# Side-chain choices in a minibinder for NifX

The target, the bacterial nitrogen fixation protein NifX: MKIAFATTDGAMVDEHFGRAGMFSVYEMTGEDYRFVETRRFAEGRDTAVEETKGMGRSHDELVESKVARLADCKIIYLTEIGGPSAARLVKKGVMPIKVKEVVSIEESLQRLLETIKKSPPPWLRKAINSD

The starting binder, 71 residues long: HRRLRRTYRAFARVFDLYSLLLLHGPGAVLGRPVAERDRDAADDRVEARLMRQFRRLIRRIDRLKREIAAQ

This is the structural model for those sequences.
């Protein structure tokens, strides 16, 4: 399964979903994980659209595009996300995970792998087995 | 669109609880220790409840958006 991290430096989970110009993507199995790629988004533009004052359809389309480009991931780690964006992600089978403080991507991957090996929740078990 | 915003706020609360479940286990969601022996069952129950709430809220969001678009 693929996991994305909202990040400014490729090392820490430190960005709001809408503001993130970059997501680090990893592939995880039940036993190991590896870096796949960095996915980049229009810097600042997505943040401005996410926080725009009253821009209806254009804002929705940009958010939908960002969601679509991450829809192959099962989990996205981030520091914050608006309700509409979170609902769009969950509707596509992508679970946003909000960390309360800036955390290491590597530590997050290690903890997630331990959870999978030990006792994954039902949704996570399904995500691992999904093709 | 006040009903839609309220529904998104409810969704955000369920999402916060699901983040707690994944990151810190069922004891964090329940607000009390869970014995290791009971942890799998507690995980399953808490996750199932949160996923039911996610599904209900998504259906409500979709319905409200259709109603607004029909006006």
């Amino acid at each position: 399964m693929k996991i994305a991290f909202a990040t400014t430096d490729g090392a820490m989970v430190d960005e709001h979903f809408g503001r993130a110009g970059m997501f680090s993507v990893y592939e995880m199995t039940g036993e190991d994980y590896r870096f796949v790629e960095t996915r980049r988004f229009a810097e600042g533009r997505d943040t401005a659209v996410e926080e725009t004052k009253g821009m209806g359809r254009s804002h929705d389309e940009l958010v939908e595009s960002k969601v679509a480009r991450l829809a192959d991931c099962k989990i996205i780690y981030l520091t914050e996300i608006g309700g509409p964006s979170a609902a769009r992600l969950v509707k596509k089978g992508v679970m946003p995970i909000k960390v309360k403080e800036v955390v290491s991507i590597e530590e997050s991957l290690q903890r997630l792998l331990e959870t999978i090996k030990k006792s994954p929740p039902p949704w996570l078990r399904k995500a691992i087995n999904s093709d | 669109h006040r009903r839609l915003r309220r529904t998104y706020r409810a969704f955000a609360r369920v999402f916060d609880l699901y983040s707690l479940l994944l990151l810190h286990g069922p004891g964090a969601v329940l607000g009390r220790p869970v014995a290791e022996r009971d942890r799998d069952a507690a995980d399953d129950r808490v996750e199932a409840r949160l996923m039911r709430q996610f599904r209900r809220l998504i259906r409500r969001i979709d319905r409200l958006k259709r109603e607004i678009a029909a006006q």

The site on NifX includes a helix running through Gly83, Ala87 and Lys91, a strand from Met95 to Lys98, and a proline-rich stretch leading into Trp123. The binder meets it with its first and third helices.

All structures and binding effects here are computed, and none is measured. Each variant is built from the reference, the best design so far, and compared with it. Replacements are always in the binder.

## 1. Position 8

Is there any binding benefit from alanine in place of Tyr8?

Prediction: None, it is a liability. Tyr8, in the first helix, rests against the target's Gly83, Pro84 and Ala87. The variant has no reliable modelled complex, but a methyl group is probably too small to cover that patch.

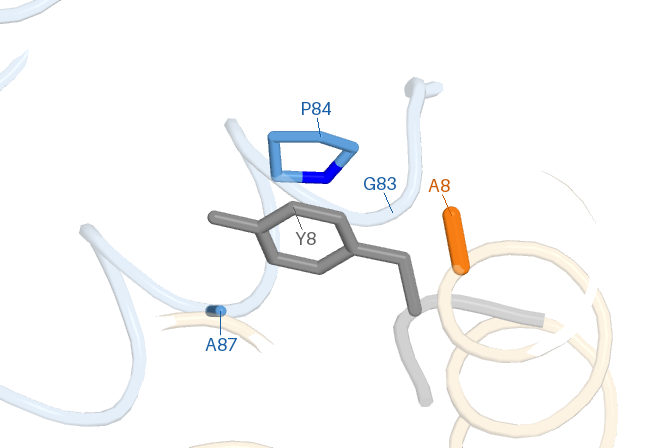
Alanine in place of Tyr8 near NifX Gly83, Pro84 and Ala87, with the old side chain gray, the new one orange and target residues blue. Here and below, any dashes link polar atoms that lie close in one sampled model; the discussion ignores those that don't recur across predictions.

## 2. Positions 23 and 61

True or false: tyrosine in place of Leu23, with methionine in place of Ile61, would cost some binding.

Prediction: True, binding is lost. In the reference, Leu23 touches the target's Ile97 and Val99, while Ile61, in the third helix, only grazes target Ala87. The variant cannot be placed with confidence. Tyrosine may be too bulky, but neither replacement is tested alone.

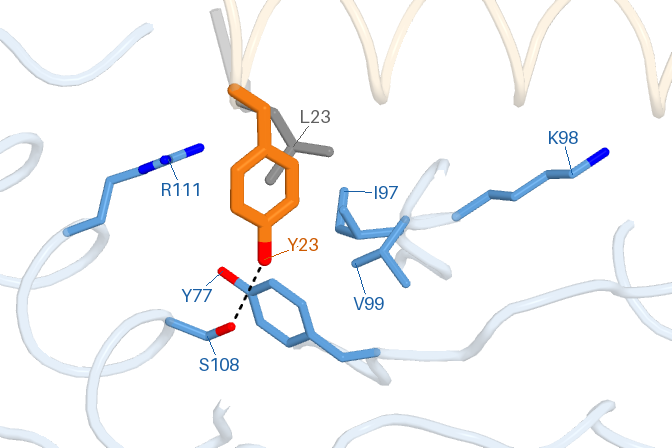
Tyrosine in place of Leu23, with NifX Tyr77, Ile97 and Val99.

## 3. Positions 11 and 16

Does the variant with glutamine in place of Phe11 and serine in place of Asp16 outperform the reference at binding?

Prediction: No, it underperforms by a wide margin. Phe11 lies against the target's Ala86, Ala87 and Val90, and Asp16 forms a salt bridge with target Lys98. No dependable arrangement emerges for the variant. Losing the nonpolar ring, the charge or both could be responsible.

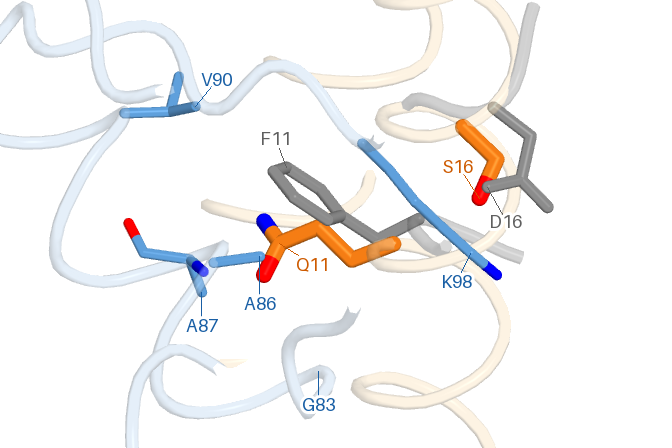
Glutamine in place of Phe11 and serine in place of Asp16, with NifX Ala86, Ala87, Val90 and Lys98.

## 4. Position 8

Would you expect glutamate in place of Tyr8 to loosen the binder's hold?

Prediction: Yes, it loosens. How this variant sits is uncertain. A flexible, charged side chain seems a poor substitute for a ring over the target's Gly83, Pro84 and Ala87, which offer no opposite charge.

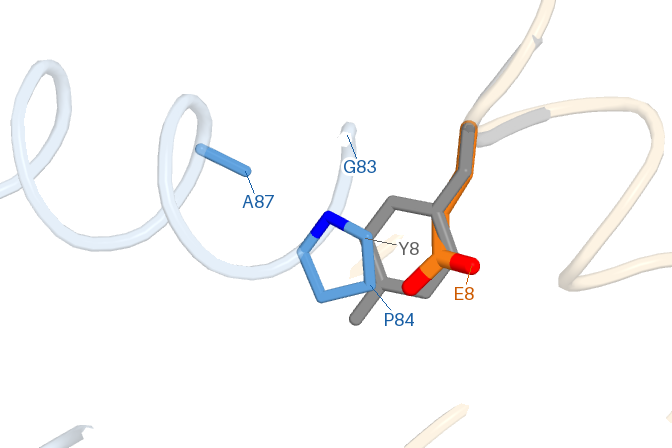
Glutamate in place of Tyr8, laid onto the earlier design's pose beside NifX Gly83, Pro84 and Ala87.

## 5. Position 40

True or false: with serine in place of Asp40, the binder no longer binds as well as the reference.

Prediction: False, it binds about as well. Asp40, in the third helix, hydrogen-bonds to the target's Ser119, whereas serine finds no lasting partner. Some first-helix contacts also shift. The bond appears dispensable, and the starting design remains the reference.

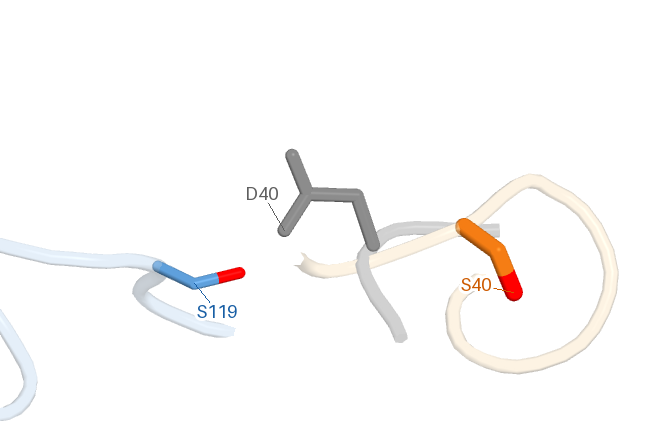
Serine in place of Asp40, with NifX Ser119.

## 6. Position 47

Which tag fits the variant with aspartate in place of Glu47: better, worse or tie?

Prediction: Better, by a large margin. Both third-helix side chains touch the target's Pro121, Pro122 and Trp123, but aspartate adds a hydrogen bond to the Trp123 backbone. Being one carbon shorter probably positions its carboxylate at the start of that target helix, where backbone NH groups lack partners.

Binder Ser19, Leu21 and Leu22 also gain contact with target Ile97, Pro121 and Leu112, respectively. Asp47 is carried forward.

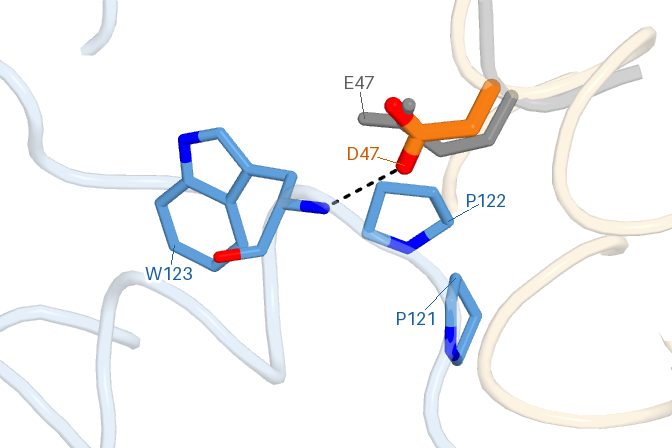
Aspartate in place of Glu47, with NifX Pro121, Pro122 and Trp123.

## 7. Position 47

Does binding benefit from isoleucine in place of Asp47?

Prediction: No, it is a severe liability. The variant has no trustworthy bound structure. An isoleucine side chain cannot hydrogen-bond to the backbone of target Trp123, which supports the idea that this position needs a well-placed acceptor.

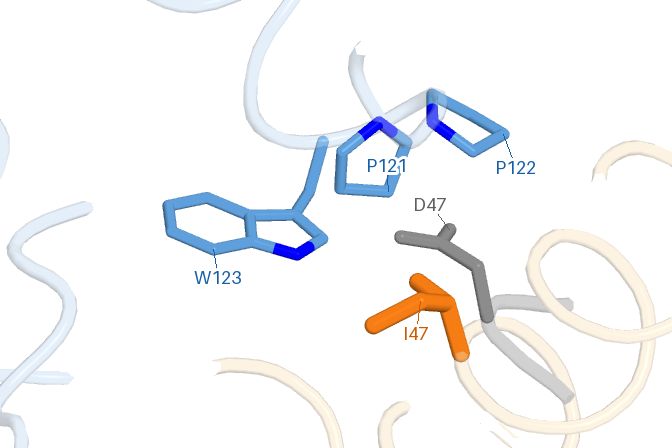
Isoleucine in place of Asp47, with NifX Pro121, Pro122 and Trp123.

## 8. Position 19

True or false: tryptophan in place of Ser19 would cost the binder some of its binding.

Prediction: True, and the loss is large. Ser19, in the first helix, sits against the target's Ile97 and hydrogen-bonds to the backbone of target Lys98. So close an approach probably leaves no room for an indole ring, although the variant's placement is unresolved.

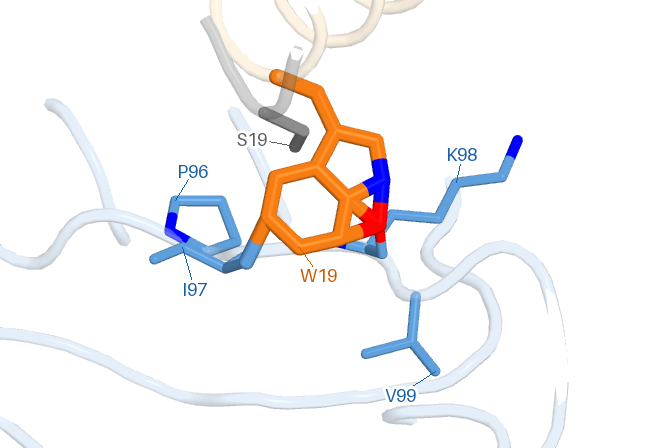
Tryptophan in place of Ser19, with NifX Pro96 through Val99.

## 9. Positions 40 and 43

Does the variant with glutamate in place of Asp40 and isoleucine in place of Asp43 outperform the reference?

Prediction: Yes, it outperforms. Position 40 gives up its hydrogen bond to the target's Ser119, while position 43, a helical turn away, stays against target Pro121. Some packing on target Trp123 and Leu124 is lost elsewhere.

Isoleucine plausibly suits the nonpolar proline ring better than aspartate does, but the credit cannot be divided. Both replacements are carried forward.

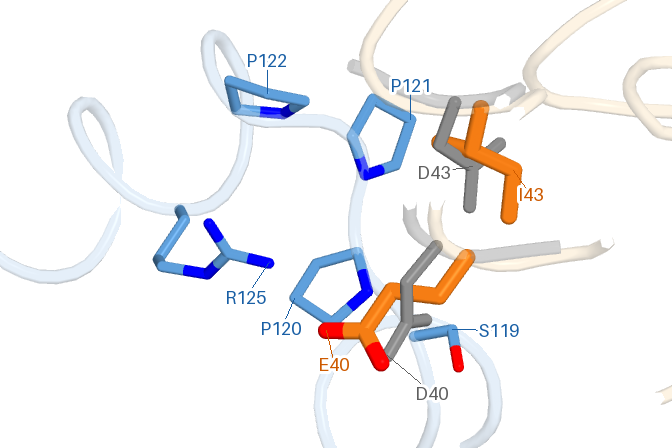
Isoleucine in place of Asp43 and glutamate in place of Asp40, with NifX Ser119 through Pro122 and Arg125.

## 10. Position 19

Would you expect threonine in place of Ser19 to loosen the hold on NifX?

Prediction: Yes, it loosens greatly. Threonine keeps the hydrogen bond to the target's Lys98 backbone but loses serine's packing against Ile97 and Lys98. Binder Leu21 and Leu23 also lose touch with target Pro121 and Val99. Together with the tryptophan result, this suggests a space too tight for even an extra methyl group.

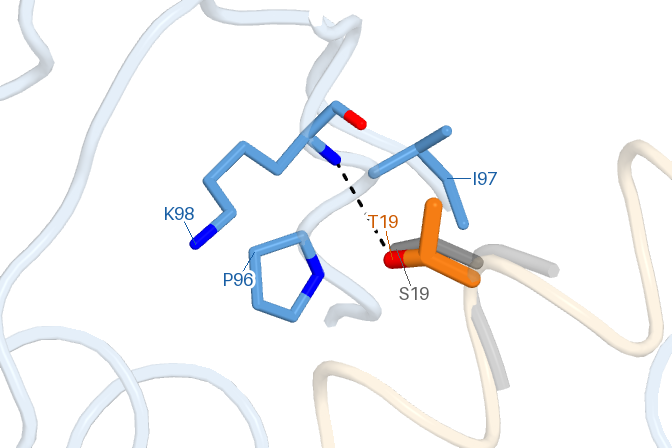
Threonine in place of Ser19, with NifX Pro96, Ile97 and Lys98.

## 11. Position 62

True or false: with alanine in place of Asp62, the binder no longer matches the reference at binding.

Prediction: True, it binds less well. Asp62, in the third helix, forms a salt bridge with the target's Lys91, while alanine makes no persistent contact. The missing charge pair is the likely cause, though some first-helix packing disappears too.

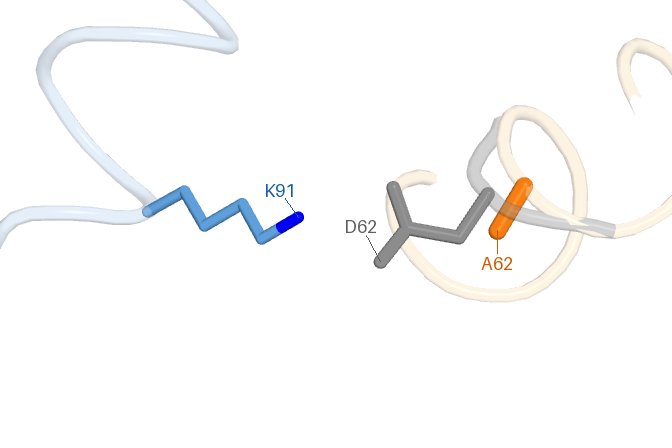
Alanine in place of Asp62, with NifX Lys91.

## 12. Positions 12 and 22

Is the variant with leucine in place of Ala12 and tyrosine in place of Leu22 better, worse or a tie?

Prediction: A tie. Ala12 only brushes the target's Gly83, whereas leucine lies against Gly82 and Gly83. Further along the first helix, Tyr22 keeps target Ile97 and Leu112, trades Pro121 for Ile75, Tyr77 and Trp123, and hydrogen-bonds to Tyr77.

Other contacts come and go, and the broader coverage brings no clear gain. Neither replacement is kept.

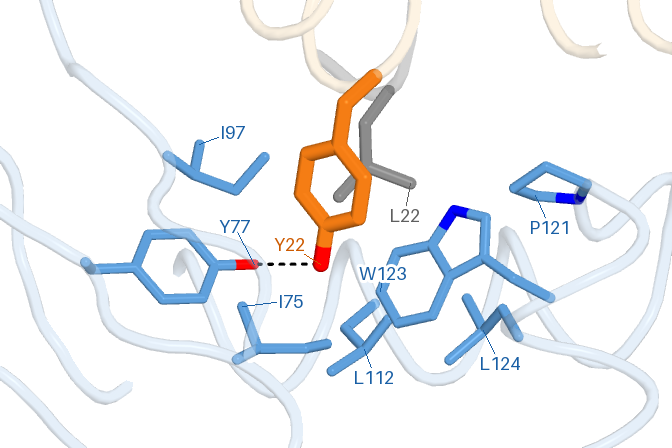
Tyrosine in place of Leu22, with NifX Ile75, Tyr77, Ile97, Leu112 and Trp123.

## 13. Position 15

Is there any binding benefit from asparagine in place of Phe15?

Prediction: Yes, a benefit is expected. Phe15, in the first helix, touches the target's Ile81, Ala86, Pro96 and Lys98. Asparagine retains Pro96 and Lys98 and hydrogen-bonds to the Pro96 backbone. Target Lys98 also gains a hydrogen bond with the binder's Ala12 backbone and packing from its Asp16.

A smaller side chain may let the helix settle against the strand. Asn15 is carried forward.

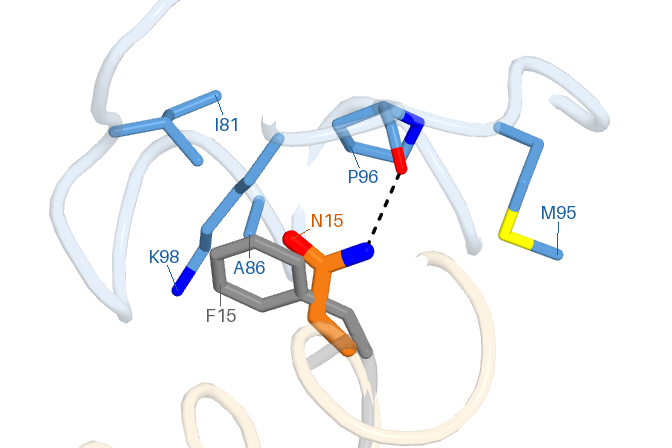
Asparagine in place of Phe15, with NifX Ile81, Ala86, Pro96 and Lys98.

## 14. Positions 15 and 62

True or false: leucine in place of Asn15, with glutamate in place of Asp62, would cost some binding.

Prediction: False, binding is retained. Leucine still touches the target's Pro96 and Lys98, although the hydrogen bonds from binder positions 15 and 12 are gone. Glutamate preserves the salt bridge to target Lys91 and adds packing there.

Size may matter more than polarity at position 15, or the replacements may offset each other. The reference is unchanged.

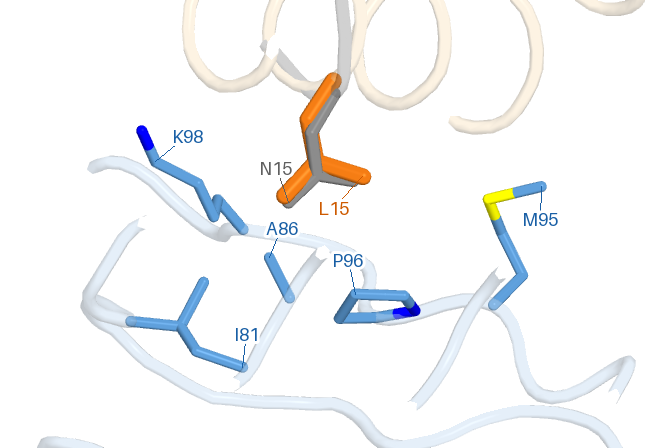
Leucine in place of Asn15, with NifX Ile81, Ala86, Pro96 and Lys98.

## 15. Position 22

Does the variant with phenylalanine in place of Leu22 outperform the reference?

Prediction: No, they perform alike. The ring keeps the target's Ile97 and Leu112 and exchanges Pro121 for Ile75 and Leu124. This nonpolar pocket seems to accept several large side chains. Leu22 stays.

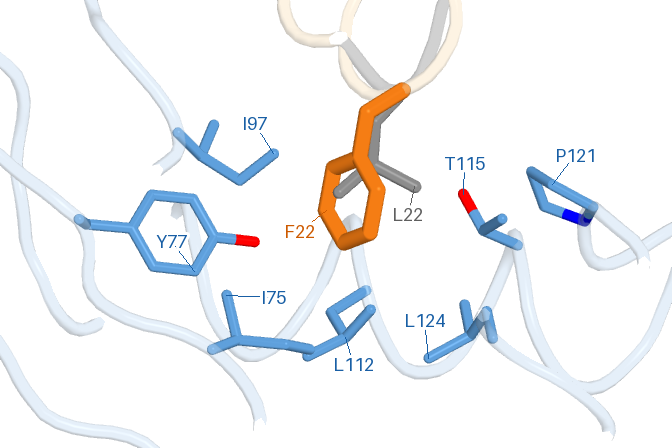
Phenylalanine in place of Leu22, with NifX Ile75, Ile97, Leu112, Pro121 and Leu124.

## 16. Position 43

Would you expect leucine in place of Ile43 to loosen the binder's hold?

Prediction: No, the hold is essentially unchanged. Leucine still covers the target's Pro121 and also reaches Ser119, while binder Leu21 loses contact with that proline. Either nonpolar shape appears to serve, and Ile43 stays.

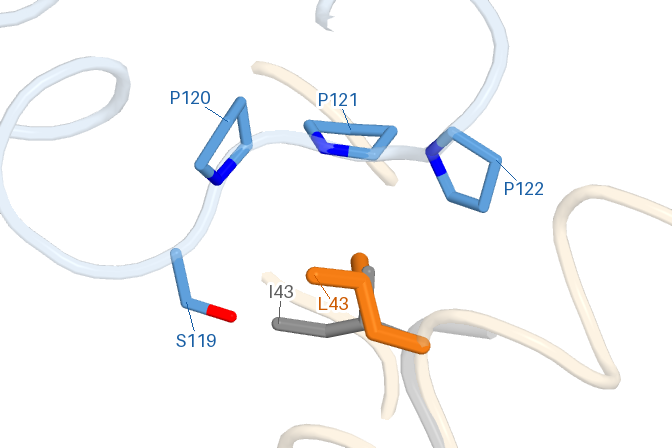
Leucine in place of Ile43, with NifX Ser119 through Pro122.

## 17. Position 8

True or false: with histidine in place of Tyr8, the binder no longer binds as well as the reference.

Prediction: False, it binds about equally well. Both rings rest on the target's Gly83 and Pro84. Given the losses with alanine and glutamate in the starting design, a flat ring is probably what this surface favors. Tyr8 stays.

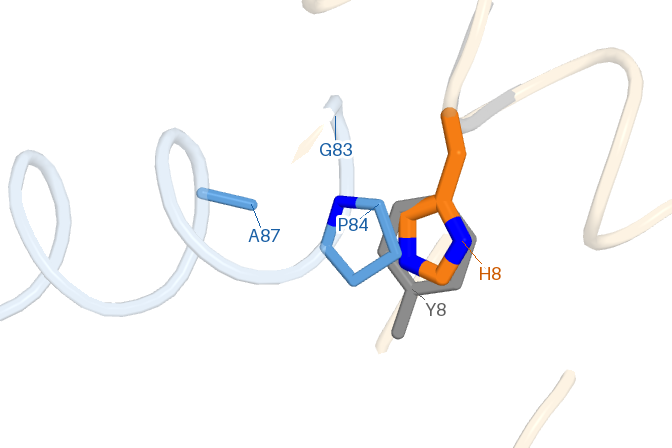
Histidine in place of Tyr8, with NifX Gly83, Pro84 and Ala87.

## The best design

Variant 13 is the best overall and is predicted to bind far better than the start. It carries asparagine in place of Phe15, glutamate in place of Asp40, isoleucine in place of Asp43 and aspartate in place of Glu47.

Its sequence: HRRLRRTYRAFARVNDLYSLLLLHGPGAVLGRPVAERDREAAIDRVDARLMRQFRRLIRRIDRLKREIAAQ

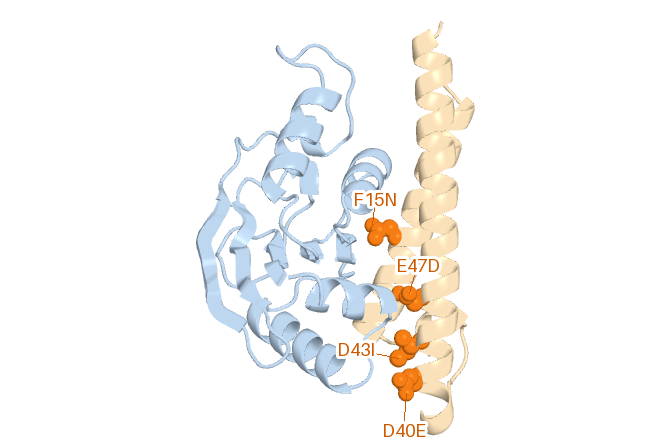
The whole final complex, with NifX pale blue, the binder pale orange and side chains that differ from the start as orange spheres.

## What NifX wants from a binder

The predictions favor short polar side chains where the binder meets target backbone, above all Asp47 at target Trp123 and Ser19 at target Lys98. At binder position 15, beside target Pro96, they prefer asparagine to phenylalanine, and leucine may also serve.

Around these, they favor a ring at binder position 8 and an acid at 62 facing target Lys91. Leucine or phenylalanine suits position 22, and isoleucine or leucine suits 43. The binder's Phe11, Asp16 and Leu23 seem worth keeping, though each is replaced only alongside another residue. A hydrogen bond from position 40 appears optional.

The predictions argue against enlarging Ser19, using a longer acid or a nonpolar residue at 47, removing the ring at 8 or neutralizing 62. Adding bulk at 12 and 22 reaches more of the target without improving predicted binding.